# Fitting an antibody Fv to a Caulobacter helix-turn-helix domain

A surface that mixes charged and hydrophobic side chains sets a binder two tasks: it must cover the nonpolar patches and find partners for any polar groups it buries. The site considered here, on an HTH cro/C1-type domain-containing protein from Caulobacter, spans helices and loops where aspartates and an arginine lie beside leucine, isoleucine and methionine.

Target sequence: MASLEEQFGSLVRHHRERLGMSQQDLGDLVDRTAVTIGRIERGESSPMFEALAIFASALKVDVRELFGIGDYAAQAGRDDPLVSIVQRLSTLGPDDLAFIDEMISAALKLRRSS

Starting Fv: VH: QVQLVQSGAEVKKPGSSVKVSCKASGGSLSNGIVSWVRQAPGQGLEWMGWILPSNGLTNYAQKFQGRVIITADESSNTAYMELNSLKSEDTAVYYCAKGTRLDDDSDDVSDRSALSIWGQGTMVTVSS VL: DIVLTQTPLSLPVSLGDQASISCRSSQSLEYWDGITFLHWYLQKPGQSPKLLIYKVSNRASGVPDRFSGSGSGTDFTLKISRVEAEDLGVYFCSQSLLGLERTFGAGTKLELK

Structure prediction before any mutation:
Amino acid sequence: MASLEEQFGSLVRHHRERLGMSQQDLGDLVDRTAVTIGRIERGESSPMFEALAIFASALKVDVRELFGIGDYAAQAGRDDPLVSIVQRLSTLGPDDLAFIDEMISAALKLRRSS
Amino acid sequence: QVQLVQSGAEVKKPGSSVKVSCKASGGSLSNGIVSWVRQAPGQGLEWMGWILPSNGLTNYAQKFQGRVIITADESSNTAYMELNSLKSEDTAVYYCAKGTRLDDDSDDVSDRSALSIWGQGTMVTVSS
Amino acid sequence: DIVLTQTPLSLPVSLGDQASISCRSSQSLEYWDGITFLHWYLQKPGQSPKLLIYKVSNRASGVPDRFSGSGSGTDFTLKISRVEAEDLGVYFCSQSLLGLERTFGAGTKLELK
């Protein structure tokens, strides 16, 4: 079961890597050492609530994008189909997601008309 | 020790653009954030933006958004600031500046976010 | 936006005087763990700014111990225990709380009477 800190840390790592930043680069933006960024990403420490906006700004995301779907929903013991779908989609790039979005839209339109 | 050396003074007409260079020597430009700060004659310091030279990410002060372009070229160890649509109030000395990364032993006191290293400044004069 | 207000804007002194410069922030500059992102710079005539004090009270390399910084939250002070001729110039406070955007006070000119 991944803790909230581990899920948060994995999303920090995901968005840092999306922007091509090293842990030291992110540390420069949030005034922490690379070691501290590493600990945060592994869930061994976490920023205080007041620092969340700073991390979100540095990672160029909304704060909500630092709180996950995927692993932590599965750990809640809930096996909703939505959680499974999001986990499958979470590794896709933008082009693949756009394709899936169009397929979902078409499928839903077809179901409603039947 | 890292030193920042900037390009020479420029005289520009209103409506034109200027591009100021900032070359690092004695160390890598990519070791931290590079900021640009300007100072109009007899006035205070005004932050314009920063760049993370390792990957080109930037953040600009709202006042300059849409007019300023900050870039970096790791191969030449040089950062650039371009200011477009120049007006007479853009007459100023333009500085590049950066902090120093300390060894990563702790999150104790560091000057990473403070501007410990400054270029010599580049006077840009905008006159008709 | 975080606004820094410096007082006084001009501080006439005699050499050997103690000098005190104030900086007030429109909001707290404390980060998590209580670290406070307030810095002081000196710009001597014809020169680039030079970092004096970072994170309220830490002297930058090569800065004499006659310079000291103090304060917390929104109110900060730079003191010079015995002003020397090389200390004349303009002093700026600056904040880097968010790491993404920096602001400066308007400056305090330390000058001879």
């Amino acid at each position: 079961m991944a803790s909230l800190e581990e899920q948060f840390g994995s999303l920090v790592r995901h968005h840092r890597e999306r922007l091509g930043m090293s842990q030291q680069d992110l540390g420069d933006l949030v005034d922490r050492t690379a070691v501290t960024i590493g600990r945060i990403e592994r869930g061994e420490s976490s920023p205080m609530f007041e620092a969340l906006a700073i991390f979100a700004s540095a990672l160029k995301v909304d704060v909500r994008e630092l709180f996950g779907i995927g692993d932590y929903a599965a750990q809640a013991g809930r096996d909703d189909p939505l959680v499974s779908i999001v986990q499958r989609l979470s590794t896709l790039g933008p082009d693949d997601l756009a394709f899936i979005d169009e397929m979902i839209s078409a499928a839903l339109k077809l179901r409603r008309s039947s | 020790q890292v030193q920042l050396v900037q390009s020479g003074a420029e005289v520009k007409k209103p409506g034109s653009s200027v591009k100021v260079s900032c070359k690092a020597s004695g160390g890598s430009l990519s070791n931290g954030i590079v900021s640009w700060v300007r100072q109009a004659p007899g006035q205070g310091l005004e932050w314009m933006g920063w760049i993370l030279p390792s990957n080109g990410l930037t953040n600009y002060a709202q006042k300059f958004q849409g007019r300023v372009i900050i870039t970096a070229d790791e191969s030449s160890n040089t950062a650039y600031m371009e200011l477009n649509s120049l007006k007479s109030e853009d007459t100023a000395v333009y500085y590049c500046a950066k902090g120093t990364r300390l060894d990563d032993d702790s999150d104790d006191v560091s000057d990473r976010s403070a501007l410990s290293i400054w270029g010599q400044g580049t006077m840009v004069t905008v006159s008709s | 936006d975080i606004v820094l207000t410096q007082t006084p804007l001009s501080l006439p002194v005699s050499l050997g005087d103690q000098a005190s410069i104030s900086c007030r922030s429109s909001q707290s500059l404390e980060y998590w763990d209580g670290i406070t992102f307030l810095h002081w710079y000196l710009q001597k005539p014809g020169q680039s700014p030079k970092l004096l004090i970072y994170k309220v009270s830490n002297r930058a390399s090569g800065v004499p111990d006659r310079f000291s910084g103090s304060g917390s939250g929104t109110d900060f002070t730079l003191k010079i225990s015995r002003v020397e001729a090389e200390d004349l110039g303009v002093y700026f406070c600056s904040q880097s709380l968010l790491g993404l955007e920096r602001t400066f006070g308007a400056g305090t000119k330390l000058e001879l009477k």

All structures and binding effects described here are computed by modelling, and none is measured. Numbering runs sequentially along each chain, without an antibody numbering scheme. Binder residues are marked heavy or light, and unmarked residues belong to the target.

At the outset, heavy CDR2 lies against Leu19, Met21 and Asp25, while the light chain covers Asp31, Arg32 and the surface around Ile54. Each variant is built from, and compared with, the best design so far, called the reference.

## The surface around Ile54 and Asp31

The first variant combines light Leu97Pro and light Leu100Ile. Light Leu97 only grazes Ile54, and light Leu100 rests against Ser57. The pair is expected to make a stronger binder and becomes the reference. The proline sits firmly against Ile54, the isoleucine brushes the same residue, and heavy Asn55 gains a hydrogen bond to the Gly20 backbone. A compact ring may suit this hydrophobic spot, although the two swaps cannot be judged separately.

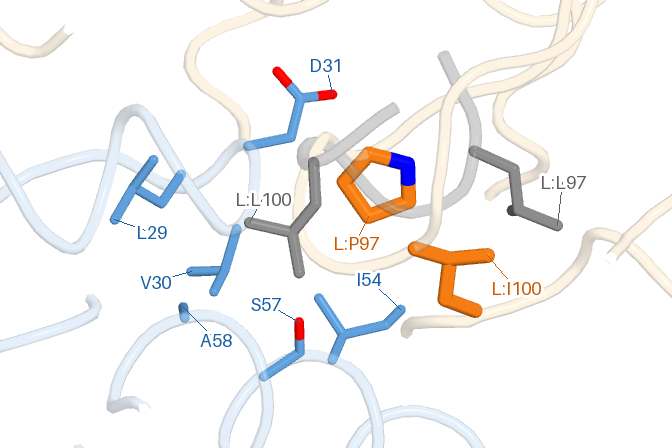
Light Leu97Pro and Leu100Ile near target Val30, Asp31, Ile54 and Ser57, with old side chains gray, new ones orange and target residues blue. Throughout, dashed lines are the polar contacts of just the one model drawn; the text follows the consensus of the predictions, so the two can differ.

Heavy Gly32Phe and heavy Asp111Phe replace a glycine that skims Asp28 and an aspartate with no stable target contact. A weaker binder is expected, and the reference stands. The model cannot place this variant reliably, so its contacts offer no explanation.

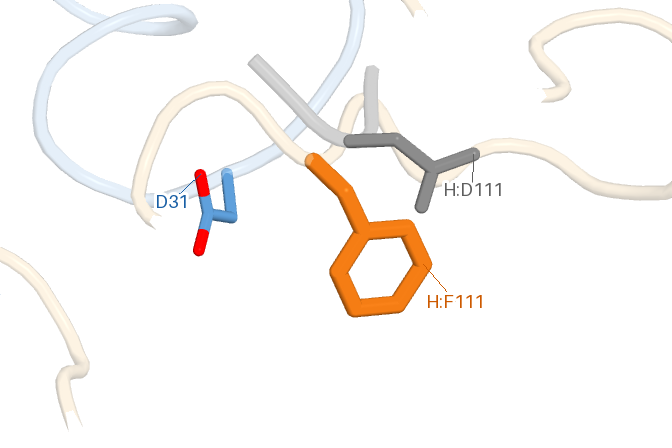
Heavy Asp111Phe beside target Asp31.

Light Tyr31Phe removes the hydroxyl from a ring lying against Ile54. This variant is expected to be a stronger binder and is carried forward. The ring keeps its contact, and a plain phenyl group plausibly suits the nonpolar surroundings. Heavy CDR3 also rearranges: heavy Arg101 gains a salt bridge to Asp28, and heavy Asp107 moves against Arg32. Heavy Asp107 gives up backbone hydrogen bonds to Thr33 and Thr36, however, and heavy Asp108 loses its salt bridge to Arg32, so the benefit may be partly indirect.

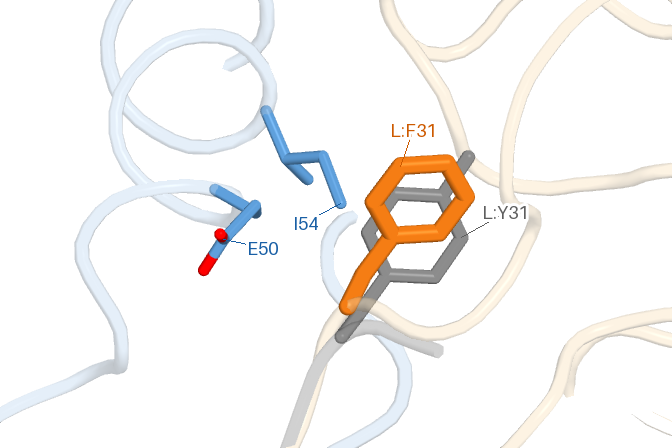
Light Tyr31Phe with target Glu50 and Ile54.

The next variant brings together heavy Leu102Arg, Val109Thr and Asp111Ser with light Glu101Val. None of the old residues holds a lasting contact with the target. The result is expected to be a stronger binder, and all four swaps enter the reference. Only heavy Ser111 reaches the target, hydrogen bonding to Asp31, which also gains a backbone hydrogen bond from heavy Ser113 and a contact with light Pro97. A better enclosure for this aspartate may help, but no single swap can take the credit.

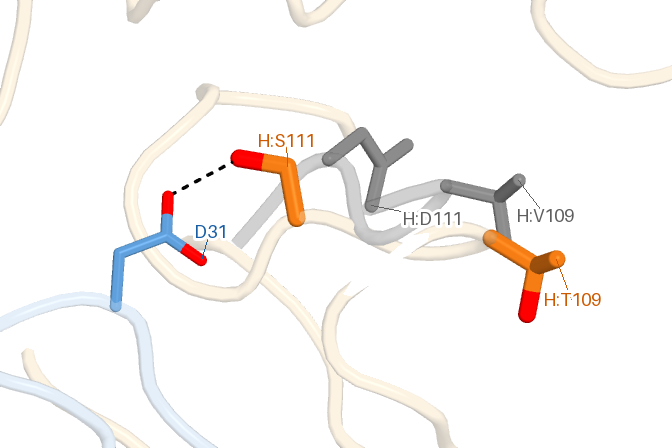
Heavy Asp111Ser and Val109Thr with target Asp31.

Heavy Ser113Tyr enlarges a residue that nestles against Asp31 and hydrogen bonds to it through both backbone and side chain. The variant is expected to be a far weaker binder and is dropped. Tyrosine still touches Asp31 and bonds to the Leu29 backbone, but the serine's hydrogen bonds disappear, and light Pro97 parts from Val30 and Asp31. The ring probably crowds a space that suits a small hydrogen bond donor.

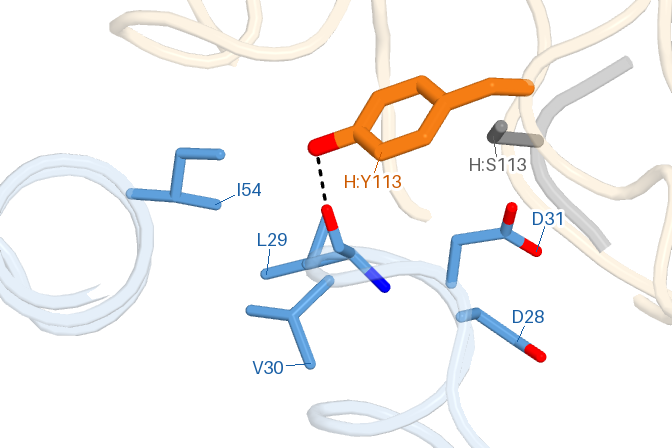
Heavy Ser113Tyr among target Asp28, Leu29, Val30, Asp31 and Ile54.

## The Met21 patch and the surroundings of Asp28 and Arg32

Heavy Leu52 lies across Met21 and Asp25, and heavy Leu52Asn makes it polar at similar size. The expectation is a much weaker binder, so leucine stays. Asparagine leaves Met21 and only skims Asp25, while heavy Asn55 loses its bond to the Leu19 backbone. Nonpolar cover for the methionine appears to matter, and new contacts between light Leu98 and Leu29 do not compensate.

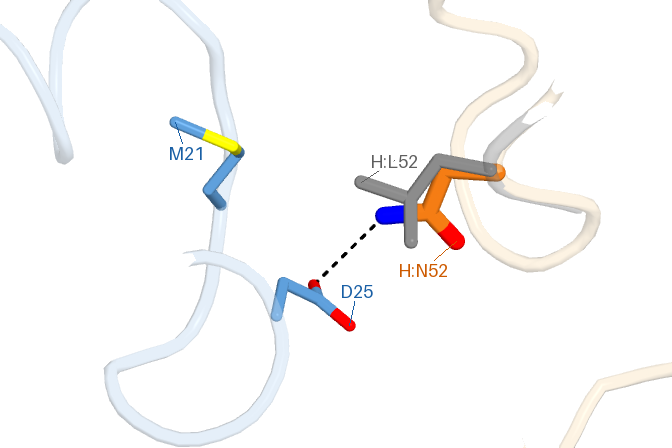
Heavy Leu52Asn with target Met21 and Asp25.

Heavy Arg101Ser is paired with light Trp32Leu. The arginine touches Gln24 and forms salt bridges with Asp25 and Asp28, while the tryptophan fits among Arg32, Ile40, Pro47, Ala51 and Phe55. Together they are expected to give a far weaker binder, and neither is kept. Serine hydrogen bonds to Gln24 and Asp28 but supplies no charge, and leucine shifts to Met48 and Glu50. Either the lost charge pairing or the vacated pocket could be responsible.

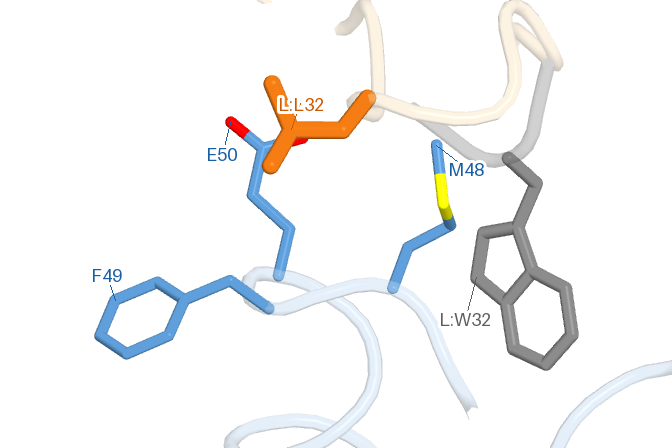
Light Trp32Leu near target Met48, Phe49 and Glu50, with the old binder overlaid on the new pose.

Heavy Arg112Ser shortens a residue that bonds to Gln24, forms a salt bridge with Asp28, leans on Arg32 and hydrogen bonds to Asp31 through its backbone. This variant is expected to be a weaker binder and is set aside. Serine bonds to Asp31 and the Asp28 backbone, but the salt bridge and the Gln24 bonds vanish. Heavy Asp107 also lets go of Arg32. Arginine's reach and charge seem to help hold the whole loop in place.

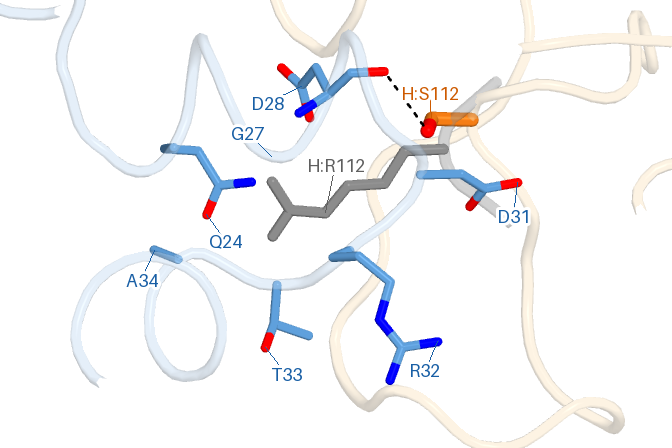
Heavy Arg112Ser with target Gln24, Asp28, Asp31 and Arg32.

Light Trp32Leu now appears with heavy Asp107Asn. In the reference, that aspartate forms a salt bridge with Arg32 and hydrogen bonds to Thr36 and the Thr33 backbone, while the tryptophan fills its pocket. A far weaker binder is expected, leaving the reference unchanged. The neutral asparagine makes no stable contact, and leucine retains only Pro47. Both sets of interactions around Arg32 suffer, so their shares of the loss are unknown.

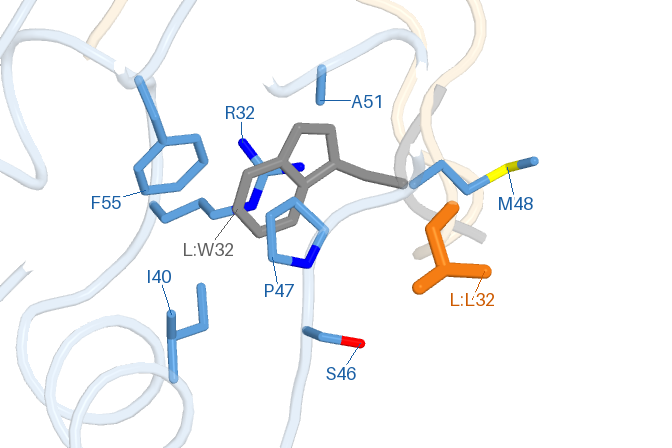
Light Trp32Leu with target Arg32, Ile40, Pro47, Ala51 and Phe55.

Light Asp33Phe puts an aromatic ring in place of an aspartate that merely brushes Met48. The variant is expected to bind far more weakly and is discarded. Phenylalanine only grazes Met48 and Glu50. Meanwhile heavy Asp107 loses its hold on Arg32 and the Thr33 backbone, although heavy Arg102 gains a salt bridge to Asp31. The local contacts explain little, and the cost may come from disturbing neighbouring loops.

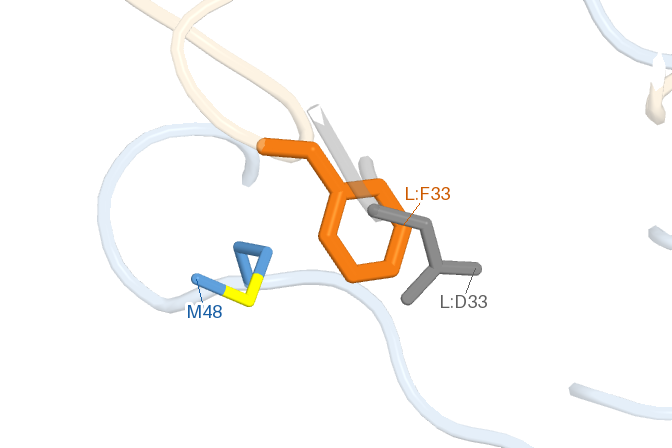
Light Asp33Phe beside target Met48.

## Around the loop from Asp31 to Thr33

Heavy Ser111Arg and light Trp32Glu replace a serine bonded to Asp31 and the tryptophan wedged beside Arg32. The combination is expected to be a weaker binder and is not adopted. Glutamate forms a salt bridge with Arg32 and touches Met48, but abandons Ile40, Pro47, Ala51 and Phe55. The new arginine hardly reaches Asp31. Charge complementarity is apparently not enough to replace a broad hydrophobic contact, though either swap may contribute.

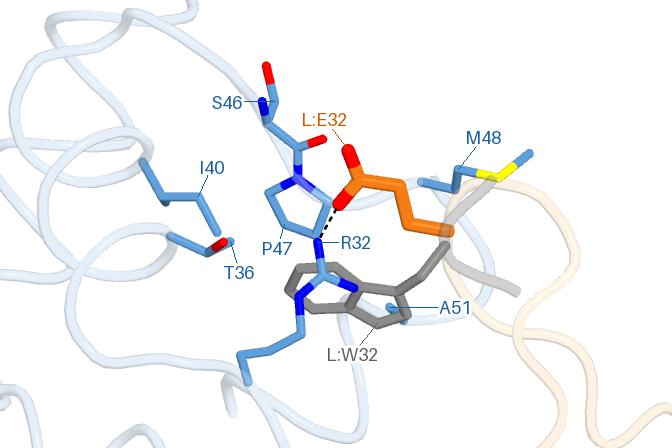
Light Trp32Glu with target Arg32, Ile40, Pro47, Met48 and Ala51.

Heavy Ser111Gly removes the hydroxyl bonded to Asp31, and light Ser96Asn alters a residue at the fringe of the same aspartate. This variant is expected to be a weaker binder, so both serines remain. Neither replacement holds on to the target. Heavy Ser113 also loses its backbone bond to Asp31, and light Trp32 slips from Ile40. Glycine's flexibility or asparagine's added bulk might unsettle the nearby residues.

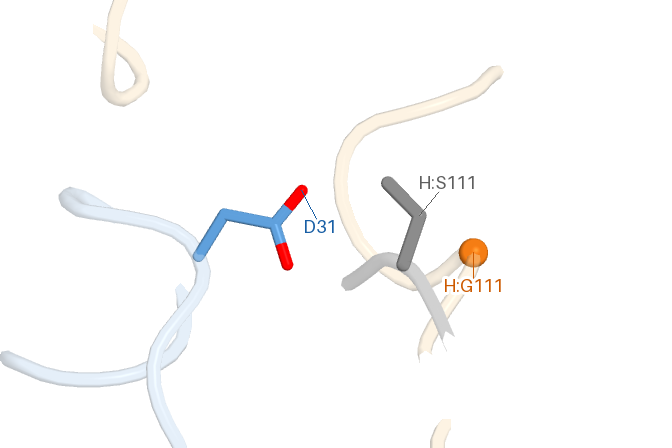
Heavy Ser111Gly beside target Asp31.

Heavy Ser106Arg adds a long, charged side chain where serine just skims Thr33. Binding is expected to be about the same, and the reference is retained. Arginine likewise only skims Thr33, suggesting an exposed position where the charge has little to do.

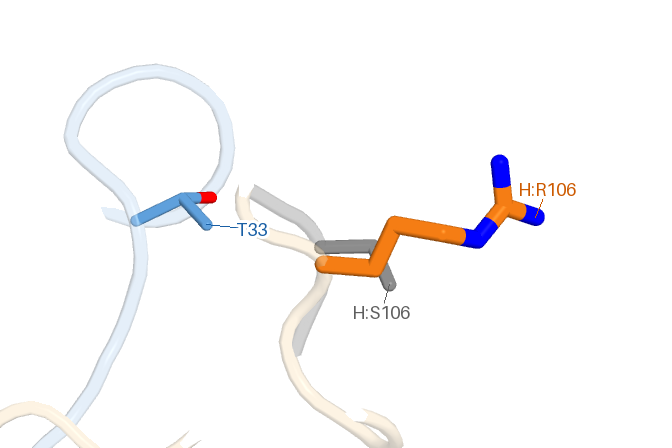
Heavy Ser106Arg beside target Thr33.

Another variant combines heavy Asp107Glu and Ser116Asn with light Trp32Phe and Pro97Tyr. Heavy Asp107 engages Arg32, Thr33 and Thr36, whereas heavy Ser116 has no regular contact. Light Trp32 occupies its pocket, and light Pro97 touches Val30, Asp31 and Ile54. The set is expected to produce a far weaker binder and is rejected. Glutamate preserves the aspartate's interactions, and asparagine stays clear of the target. Phenylalanine reaches only Arg32 and Met48, and tyrosine just brushes Glu50. The light-chain swaps are thus the likelier causes, one ring perhaps too small and the other too large.

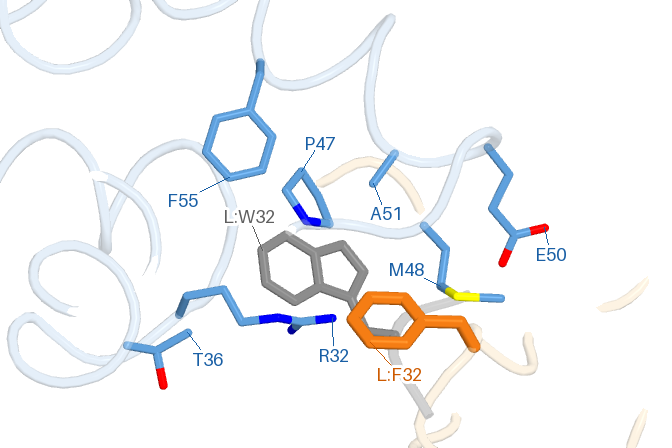
Light Trp32Phe with target Arg32, Pro47, Met48, Ala51 and Phe55.

## Nonpolar contacts from both chains

Light Phe37Ala and light Pro97Ala trim two residues that flank Asp31, the proline also meeting Val30 and Ile54. A much weaker binder is expected, and both rings stay in the reference. Light Ala37 loses touch with the target, light Ala97 only grazes Ile54, and heavy Asp107 releases Arg32. Methyl groups are probably too small to maintain the fit around this target loop.

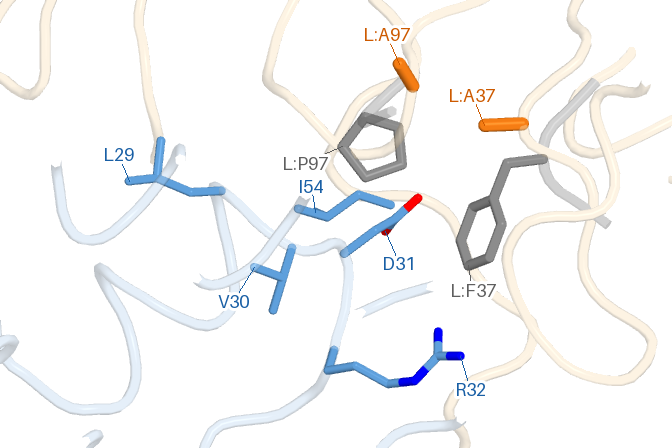
Light Pro97Ala and Phe37Ala with target Val30, Asp31, Arg32 and Ile54.

Heavy Leu52Ile reshapes the side chain over Met21 and Asp25, while heavy Ser111Asp replaces the serine bonded to Asp31. The variant is expected to be neither stronger nor weaker, and the reference stays. Isoleucine keeps both contacts, consistent with a need for hydrophobic bulk. Aspartate makes no stable contact, so unless the swaps offset each other, the hydrogen bond from heavy Ser111 contributes little.

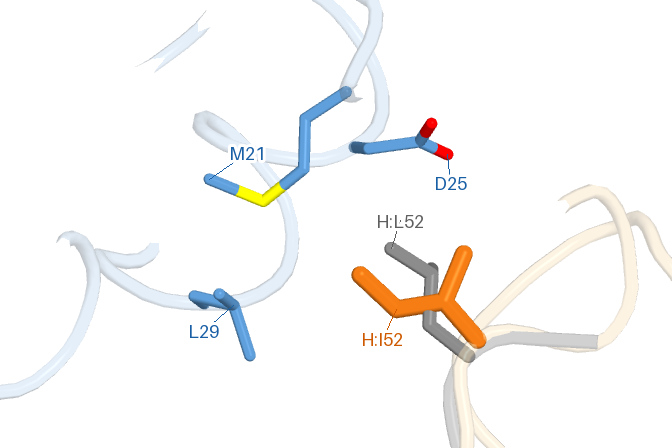
Heavy Leu52Ile with target Met21, Asp25 and Leu29.

## The assembled interface

The best design is the reference established by the fourth variant. It carries heavy Leu102Arg, Val109Thr and Asp111Ser, with light Tyr31Phe, Leu97Pro, Leu100Ile and Glu101Val. Its interface is modelled with confidence, and it is expected to be a far stronger binder than the starting Fv.

Final sequence: VH: QVQLVQSGAEVKKPGSSVKVSCKASGGSLSNGIVSWVRQAPGQGLEWMGWILPSNGLTNYAQKFQGRVIITADESSNTAYMELNSLKSEDTAVYYCAKGTRRDDDSDDTSSRSALSIWGQGTMVTVSS VL: DIVLTQTPLSLPVSLGDQASISCRSSQSLEFWDGITFLHWYLQKPGQSPKLLIYKVSNRASGVPDRFSGSGSGTDFTLKISRVEAEDLGVYFCSQSPLGIVRTFGAGTKLELK

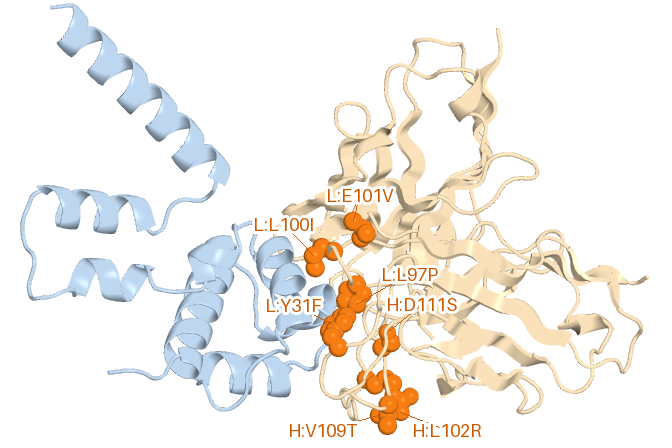
The whole final complex, with the target pale blue, the binder pale orange and side chains that differ from the start as orange spheres.

## What this target wants from a binder

The predictions favor close-fitting nonpolar side chains over the hydrophobic patches: leucine or isoleucine at heavy 52 against Met21, and phenylalanine at light 31 against Ala51 and Ile54. They also support tryptophan at light 32 in the pocket bounded by Ile40, Pro47 and Phe55, and the rings of light Pro97 and Phe37 beside Asp31, although these residues are only ever changed alongside others.

Between the patches, the predictions favor polar partners from heavy CDR3. Heavy Ser113 supplies a small donor for Asp31, and heavy Arg112 a long positive side chain for Gln24 and Asp28. Paired swaps lend less direct support to heavy Arg101 facing Asp25 and Asp28, and to an acid at heavy 107 facing Arg32.

The changes to avoid, on these predictions, are a polar residue at heavy 52, a bulky ring at heavy 113 or light 33, and smaller substitutes for light Trp32 or heavy Arg112. A new hydrogen bond or salt bridge is no guarantee of improvement, since several variants gain one while losing the fit around it.